# Fitting an antibody Fv to the sulfur carrier protein ThiS

The surface that this antibody Fv covers on bacterial ThiS is made mostly of strands and the loops between them. It includes an asparagine-glycine turn near the N-terminus, a pair of glutamates, a pair of arginines and a run of hydrophobic side chains leading toward the C-terminal tail.

Target sequence: MISLTVNGRNLQFDEELSGSQLLEKLDRNAKTLVIEHNGKIIPVAEFLESMVRDGDELELVTLVGGG

Starting Fv: VH: EVQLVESGGGLVQPGGSLRLSCAASGFTISNYAMSWVRQAPGKGLEWVASIRPQLDLTDYADSVKGRFTISADTSKNTAYLQMNSLRAEDTAVYYCARGHRLLLYYPLWGQGTLVTVSS VL: DIQMTQSPSSLSASVGDRVTITCRASQDIGYDLAWYQQKPGKAPKLLIYSASSLQSGVPSRFSGSGSGTDFTLTISSLQPEDFATYYCQQFYGATATFGQGTKVEIK

Co-folded model of the target and the binder:
């Protein structure tokens, strides 16, 4: 059980997941996002391959017209 | 203390221009999404524009695209709204609001500045 | 564009009443919904962010619920200072969009 904060909302998941698995579960398209992970803006490609940990804080910001 | 103070409102003729300022204190605007939200007399809230200085990213409502420009001067800790080709329907109180980091929900608002566009 | 529709446009209530205001988004916005209170001549005040999270300093009689397209603001026991106009607002898209507002008046 891990607990994340995404756009100010606390969400819980049964187990650790990758950035790509998180976006899939949230039905978000990586090409349309800027990601702030724990206060730092990181490249989407880096986020997709990283693991999201218990207590992580994410801001998913939608781009106009896609990336 | 954290606060936002708008200025630059006033009476202007249709087709004219105004520049609004939003001076921030108690925090650094470069770290936050900053927005302008307006309210016509007796009407609801309308989002106008946002800037995210860290991303060099601006967004506009369709009603103001091509006429309004949002900007930020981080050395003065101030956001601006340049309003050109003003119309009567632009008459409103204009609020400056700070987002939650990059998110466009607003814990902090200024007091508003009135813009009146009238012949 | 994501459109936000509030219901009702206005309501009359007495002190102590339970008040419910609804907000519908034109598409799924997850939890990216905020509620504001505004009194005449004042700037809006954030009450709820992310559908159900209570902003610091806001009384616990305010609560939010919902996800996706349907959201509710509830005031469990209306107080004299709660007579105001309430707005919902989405922050899911690249832009922000407010509902048209709900005026809560004293009966």
């Amino acid at each position: 059980m891990i607990s994340l904060t995404v756009n100010g909302r606390n969400l819980q998941f049964d187990e650790e997941l990758s950035g790509s698995q998180l976006l899939e579960k949230l039905d978000r398209n990586a090409k349309t996002l800027v990601i702030e992970h724990n206060g730092k803006i990181i490249p989407v490609a880096e986020f997709l391959e990283s693991m999201v940990r218990d207590g992580d804080e994410l801001e998913l910001v939608t781009l106009v017209g896609g990336g | 203390e954290v606060q936002l103070v708008e200025s630059g409102g006033g009476l202007v003729q249709p087709g004219g221009s105004l520049r609004l300022s939003c001076a921030a204190s108690g925090f650094t605007i470069s770290n936050y999404a900053m927005s302008w939200v307006r309210q016509a007399p007796g009407k609801g809230l309308e989002w106008v524009a946002s800037i995210r200085p860290q991303l060099d990213l601006t967004d506009y409502a369709d009603s103001v695209k091509g006429r309004f420009t949002i900007s930020a001067d981080t050395s003065k800790n101030t956001a601006y709204l340049q309003m050109n080709s003003l119309r009567a329907e632009d008459t409103a109180v204009y609020y400056c609001a700070r987002g939650h980091r990059l998110l466009l929900y607003y814990p902090l608002w200024g007091q508003g500045t009135l813009v009146t566009v009238s012949s | 564009d994501i459109q936000m529709t509030q219901s009702p446009s206005s309501l009359s209530a007495s002190v102590g009443d339970r008040v419910t205001i609804t907000c519908r988004a034109s598409q799924d916005i997850g939890y990216d919904l905020a509620w504001y209170q505004q009194k005449p001549g004042k700037a809006p005040k954030l009450l709820i962010y992310s559908a159900s999270s209570l902003q610091s300093g806001v009384p616990s009689r305010f609560s939010g619920s919902g996800s996706g397209t349907d959201f509710t603001l509830t005031i469990s026991s209306l107080q004299p200072e709660d007579f105001a106009t309430y707005y919902c607002q989405q922050f899911y898209g690249a832009t922000a969009t407010f509902g048209q507002g709900t005026k809560v008046e004293i009966k």

All structures and binding effects described here are computed, not measured. Numbering is sequential along each chain. Antibody residues carry a VH or VL label, and unlabelled residues belong to ThiS.

In the starting model, CDR-H3 lies against Glu36 and Glu59, while CDR-H2 touches Val34 and Ile41. CDR-L1 and CDR-L2 gather around the turn from Asn7 to Arg9, and CDR-L3 reaches Arg28 and the stretch from Thr62 to Val64. Each round makes one mutation in the incumbent, the best design so far, and compares the result with it.

## Round 1: VL S50D

With VL S50D, the modelled interaction gets much weaker. VL Ser50, in CDR-L2, hydrogen bonds to the backbone of Asn7 and rests against Gly8 and Arg9. The aspartate variant yields no reliable pose, so its contacts cannot be read. A nearby arginine might seem to invite an acid, but this site may need a small neutral group that can sit close to the turn's backbone.

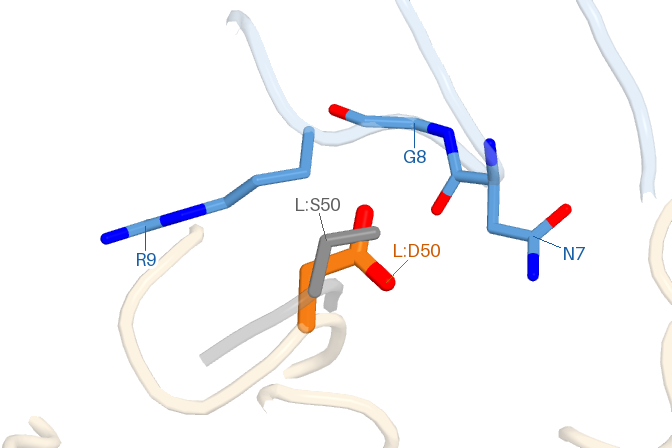
VL S50D beside ThiS Asn7, Gly8 and Arg9, with the old side chain in gray, the new one in orange and target residues in blue. These views use one predicted model apiece and draw its polar contacts as dashes; the text follows the consensus of the predictions, so the two can differ.

## Round 2: VH R101N

VH R101N is expected to hurt. In CDR-H3, VH Arg101 lies against both Glu36 and Glu59 and forms a salt bridge with Glu36. Asparagine hydrogen bonds to Glu59 but no longer reaches Glu36. A short, neutral side chain appears to be a poor substitute for a long cation on this acidic patch.

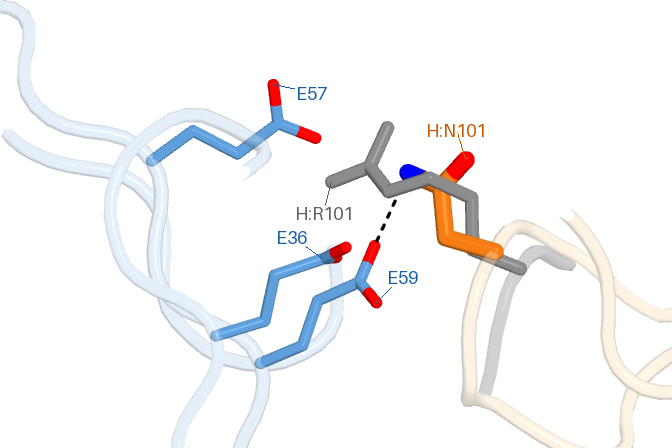
VH R101N near ThiS Glu36, Glu57 and Glu59.

## Round 3: VL A94L

VL A94L is predicted to be harmless but no better, so the incumbent stays. VL Ala94, in CDR-L3, contacts Leu63 and Val64, whereas leucine contacts Val61 and Leu63. Elsewhere, VL Tyr49 meets Gly8, VH Gln54 leaves Ile41 and VL Ser52 loses its hydrogen bond to Arg9. The larger side chain seems simply to trade one set of contacts for another.

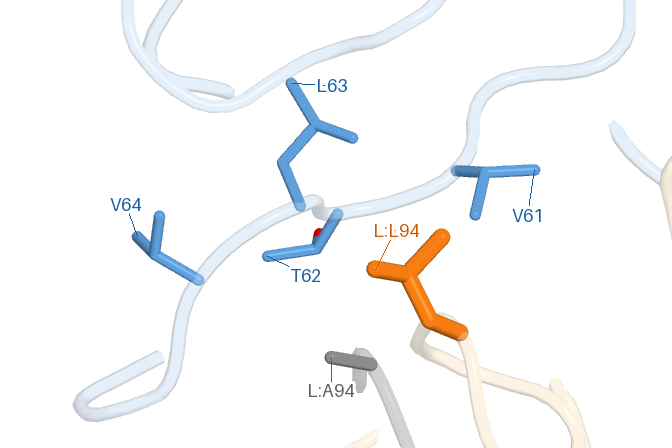
VL A94L alongside ThiS Val61, Thr62, Leu63 and Val64.

## Round 4: VL Y31P

The VL Y31P variant ranks lower in the predictions. VL Tyr31, in CDR-L1, leans on Arg9, and proline keeps that contact. VL Asp32 gains a salt bridge with Arg28 and VL Ser53 bonds to the Gly8 backbone, while the bond from VL Ser52 to Arg9 disappears. These shifts do not clearly explain the decline. Proline may miss the broad face of an aromatic ring, or it may constrain the loop.

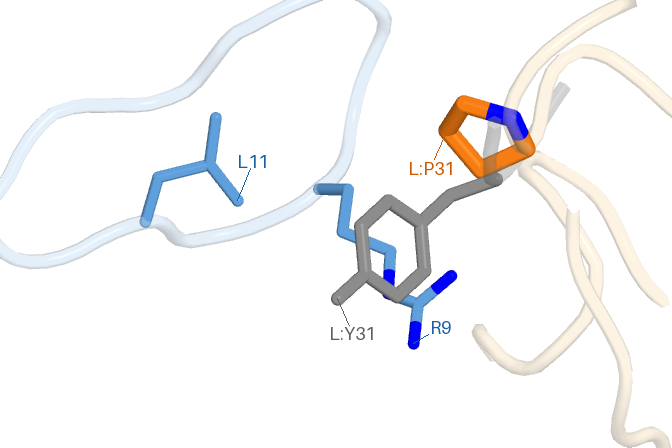
VL Y31P with ThiS Arg9 and Leu11.

## Round 5: VL S50Y

Changing VL Ser50 to tyrosine weakens the modelled interaction. The ring touches Asn7 and Gly8 and the new residue hydrogen bonds to Glu59, but serine's bond to the Asn7 backbone is gone. CDR-H3 is disturbed too: VH Leu102 loses its backbone bond to Glu59, and VH Leu103 moves from Asn7 and Glu59 to Val61. A new contact between VH Arg52 and Leu63 does not make up the difference. Taken with the aspartate result, this suggests that the site prefers something both small and uncharged.

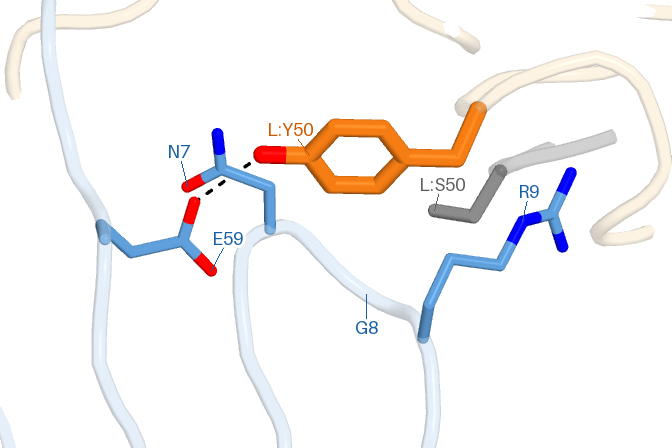
VL S50Y among ThiS Asn7, Gly8, Arg9 and Glu59.

## Round 6: VH L103K

VH L103K is predicted to be very harmful. VH Leu103, in CDR-H3, nestles against Asn7 and Glu59, and with lysine there the complex cannot be modelled with confidence. One possible reason is that leucine fills a sheltered space, where stripping water from a charged amine would cost more than the nearby glutamate repays.

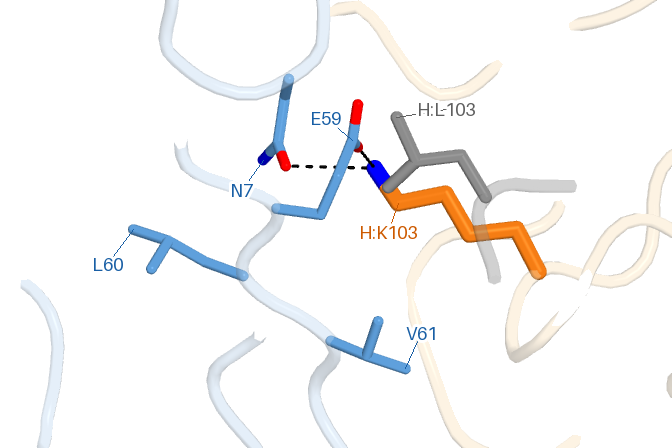
VH L103K with ThiS Asn7, Glu59, Leu60 and Val61.

## Round 7: VL S52T

VL S52T leaves predicted binding about the same and is not kept. VL Ser52, in CDR-L2, hydrogen bonds to Arg9, while threonine makes no lasting contact with the target. The bond thus seems to be worth little, as is common when water competes for both partners.

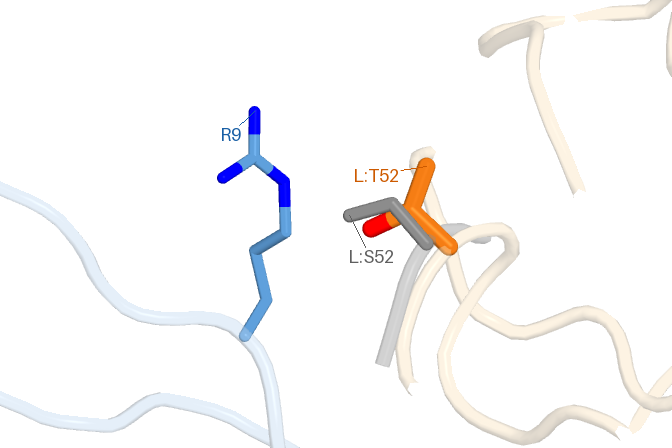
VL S52T near ThiS Arg9.

## Round 8: VL F91S

The model ranks VL F91S lower than the incumbent. VL Phe91, in CDR-L3, only grazes Asn7, and serine has no persistent contact with ThiS. VH Leu103 gains a backbone bond to Glu59, VL Tyr49 meets Gly8, and VL Ser52 lets go of Arg9. These changes offer no clear cause, but the phenyl ring may support the neighbouring loops from within the antibody.

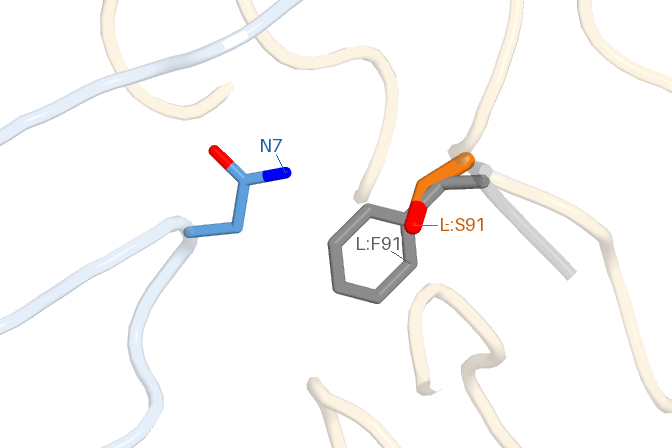
VL F91S near ThiS Asn7.

## Round 9: VL G93I

With VL G93I, the modelled interaction gets much stronger, and this variant becomes the incumbent. VL Gly93, in CDR-L3, has no side chain and hardly reaches Thr62. Isoleucine settles against both Thr62 and Val64. It probably covers nonpolar surface that glycine leaves open, and its branched side chain may also steady the loop beside the target's strand.

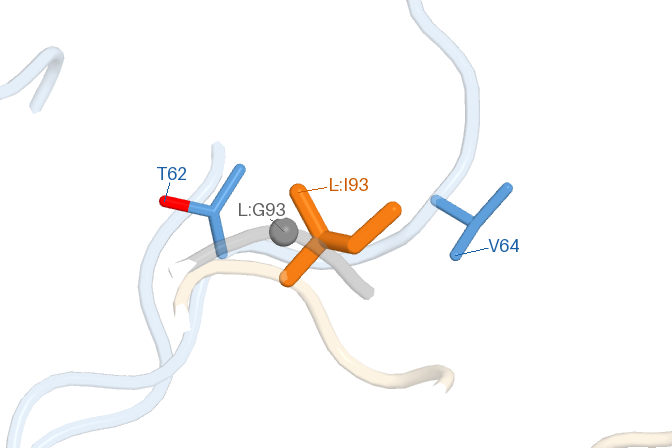
VL G93I beside ThiS Thr62 and Val64.

## Round 10: VL D32Y

VL D32Y is expected to hurt badly. In the incumbent, which now carries VL Ile93, VL Asp32 of CDR-L1 contacts and hydrogen bonds to Asn7 and forms a salt bridge with Arg28. Tyrosine touches both residues and hydrogen bonds to Arg28, but gives up the charge pairing and the bond to Asn7.

VL Tyr31 gains contact with Asn7 and a bond to the Val6 backbone, and VL Tyr49 meets Gly8. However, the main-chain bond between VL Tyr92 and Thr62 breaks. The added contacts apparently cannot replace the polar network that aspartate supports.

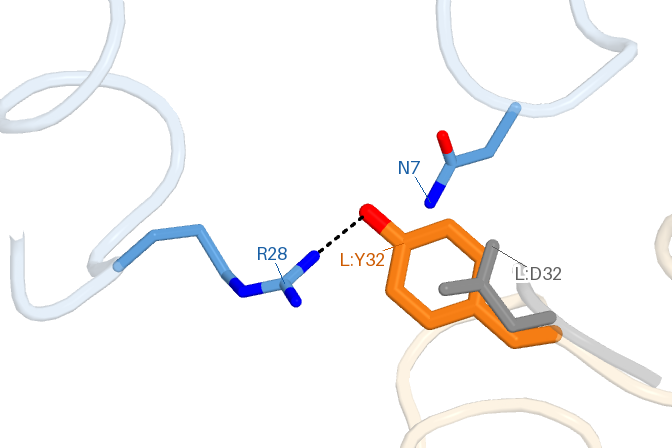
VL D32Y with ThiS Asn7 and Arg28.

## Round 11: VL D32L

VL D32L is predicted to be harmful. Leucine is closer to aspartate in shape and still touches Asn7, but it forms neither the hydrogen bond nor the salt bridge to Arg28. Again VL Tyr92 loses its main-chain bond to Thr62, while VL Tyr31 picks up Val6 and Asn7. VH Leu103 also gains a backbone bond to Glu59. Both substitutions point to the value of the carboxylate, and tyrosine's bulk may account for its larger penalty.

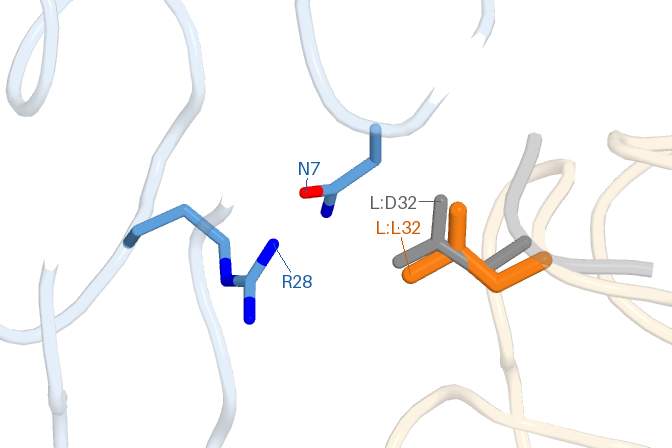
VL D32L with ThiS Asn7 and Arg28.

## Round 12: VL Y92D

VL Y92D ranks far lower in predicted binding. VL Tyr92, in CDR-L3, lays its side chain against Arg28 while its backbone bonds to that of Thr62. Aspartate only brushes these residues, and no salt bridge takes the ring's place. The aromatic side chain probably helps hold the loop where the two backbones can pair. Repulsion from nearby Asp27 could add to the loss.

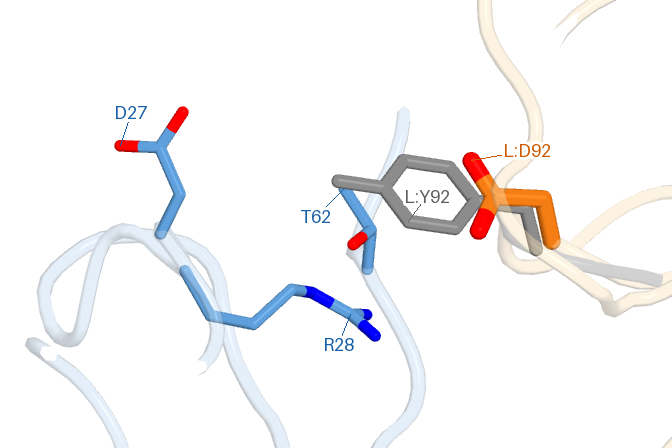
VL Y92D near ThiS Asp27, Arg28 and Thr62.

## Round 13: VL Y31W

VL Y31W is expected to help, and it joins VL G93I in the new incumbent. Where VL Tyr31 rests on Arg9 alone, tryptophan spreads over Val6, Arg9 and Leu11 and hydrogen bonds to the backbone of Val6 and Asn7. Indole offers a wide nonpolar face together with an NH donor, which seems to suit a patch of aliphatic side chains and backbone carbonyls. The decline with proline also fits a preference for a large aromatic.

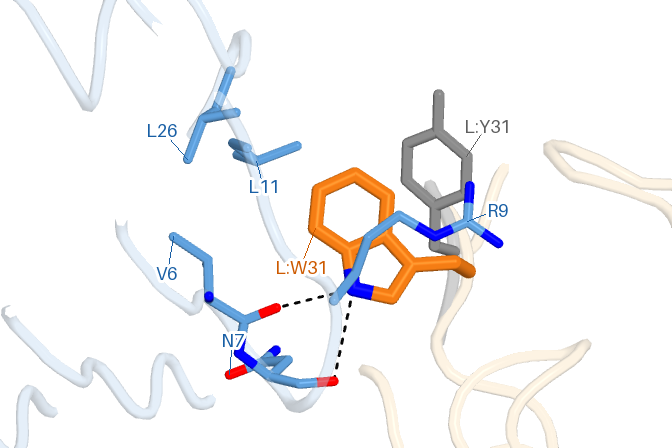
VL Y31W with ThiS Val6, Asn7, Arg9, Leu11 and Leu26.

## Round 14: VL T95S

The modelled interaction gets weaker with VL T95S. At this CDR-L3 position, threonine and serine both make only glancing contact with Val64, so the contacts do not explain the result. Threonine's extra methyl group may help shape the loop.

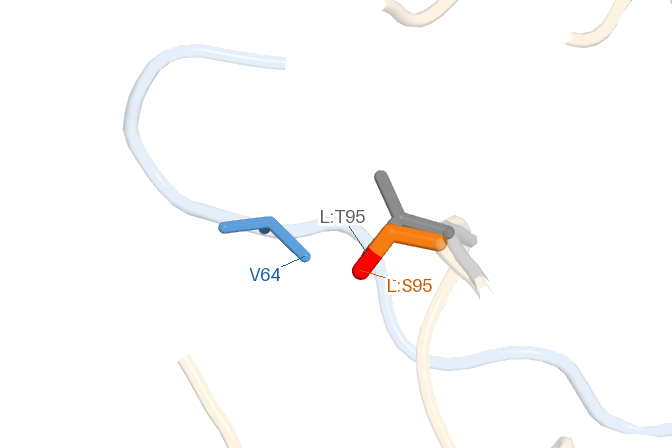
VL T95S near ThiS Val64.

## Round 15: VH H100K

VH H100K is predicted to be helpful and is carried into the incumbent. VH His100, in CDR-H3, hydrogen bonds to Glu59, whereas lysine scarcely touches it. The gains appear next door, where VH Arg101 now contacts Gly39 and Ile41 and bonds to Glu59 through its backbone. The benefit may therefore be indirect, coming from a better seated loop and perhaps from added positive charge near the glutamates.

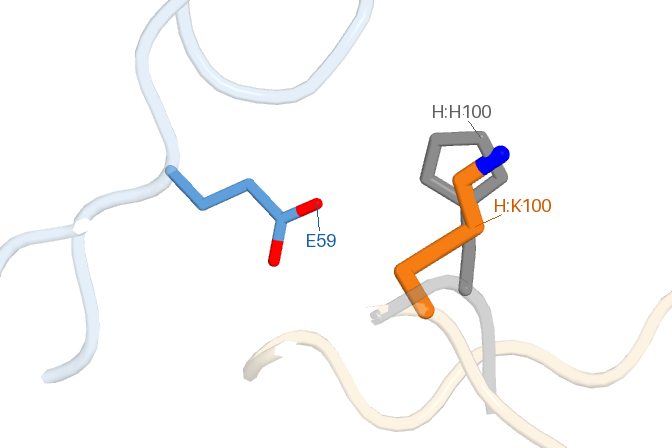
VH H100K near ThiS Glu59.

## The resulting design

The best design combines VL G93I, VL Y31W and VH H100K. It ranks far higher than the starting Fv in predicted binding, and its interface is modelled with confidence.

Final Fv: VH: EVQLVESGGGLVQPGGSLRLSCAASGFTISNYAMSWVRQAPGKGLEWVASIRPQLDLTDYADSVKGRFTISADTSKNTAYLQMNSLRAEDTAVYYCARGKRLLLYYPLWGQGTLVTVSS VL: DIQMTQSPSSLSASVGDRVTITCRASQDIGWDLAWYQQKPGKAPKLLIYSASSLQSGVPSRFSGSGSGTDFTLTISSLQPEDFATYYCQQFYIATATFGQGTKVEIK

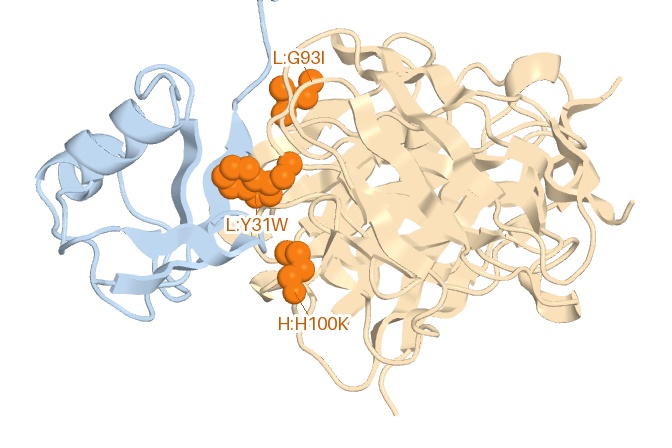
The whole final complex, with ThiS in pale blue, the Fv in pale orange and the side chains that differ from the start as orange spheres.

## What ThiS wants from a binder

On the acidic patch, the predictions favor a long cation at VH 101 to pair with Glu36, lysine over histidine at VH 100, and leucine over lysine at VH 103. The backbone of VH Arg101, VH Leu102 and VH Leu103 bonds to Glu59 in the final model. VH Leu102 and VH Leu55 also cover Val34 and Ile41, though neither position is varied here.

Around the Asn7 turn, the models prefer a large aromatic at VL 31, a small neutral donor at VL 50, and an aspartate at VL 32 that links Asn7 and Arg28. In CDR-L3 they favor an aromatic at VL 92 against Arg28, its backbone paired with Thr62, and a branched hydrophobic side chain at VL 93 against Thr62 and Val64. VL 52 and VL 94 tolerate the substitutions tried.

The predictions argue against adding a charge merely because an opposite one is nearby, as at VL 50, VL 92 and VH 103. They also discourage removing the charges at VL 32 and VH 101, and trimming VL Phe91 or VL Thr95, which seem to matter despite making so little contact with the target.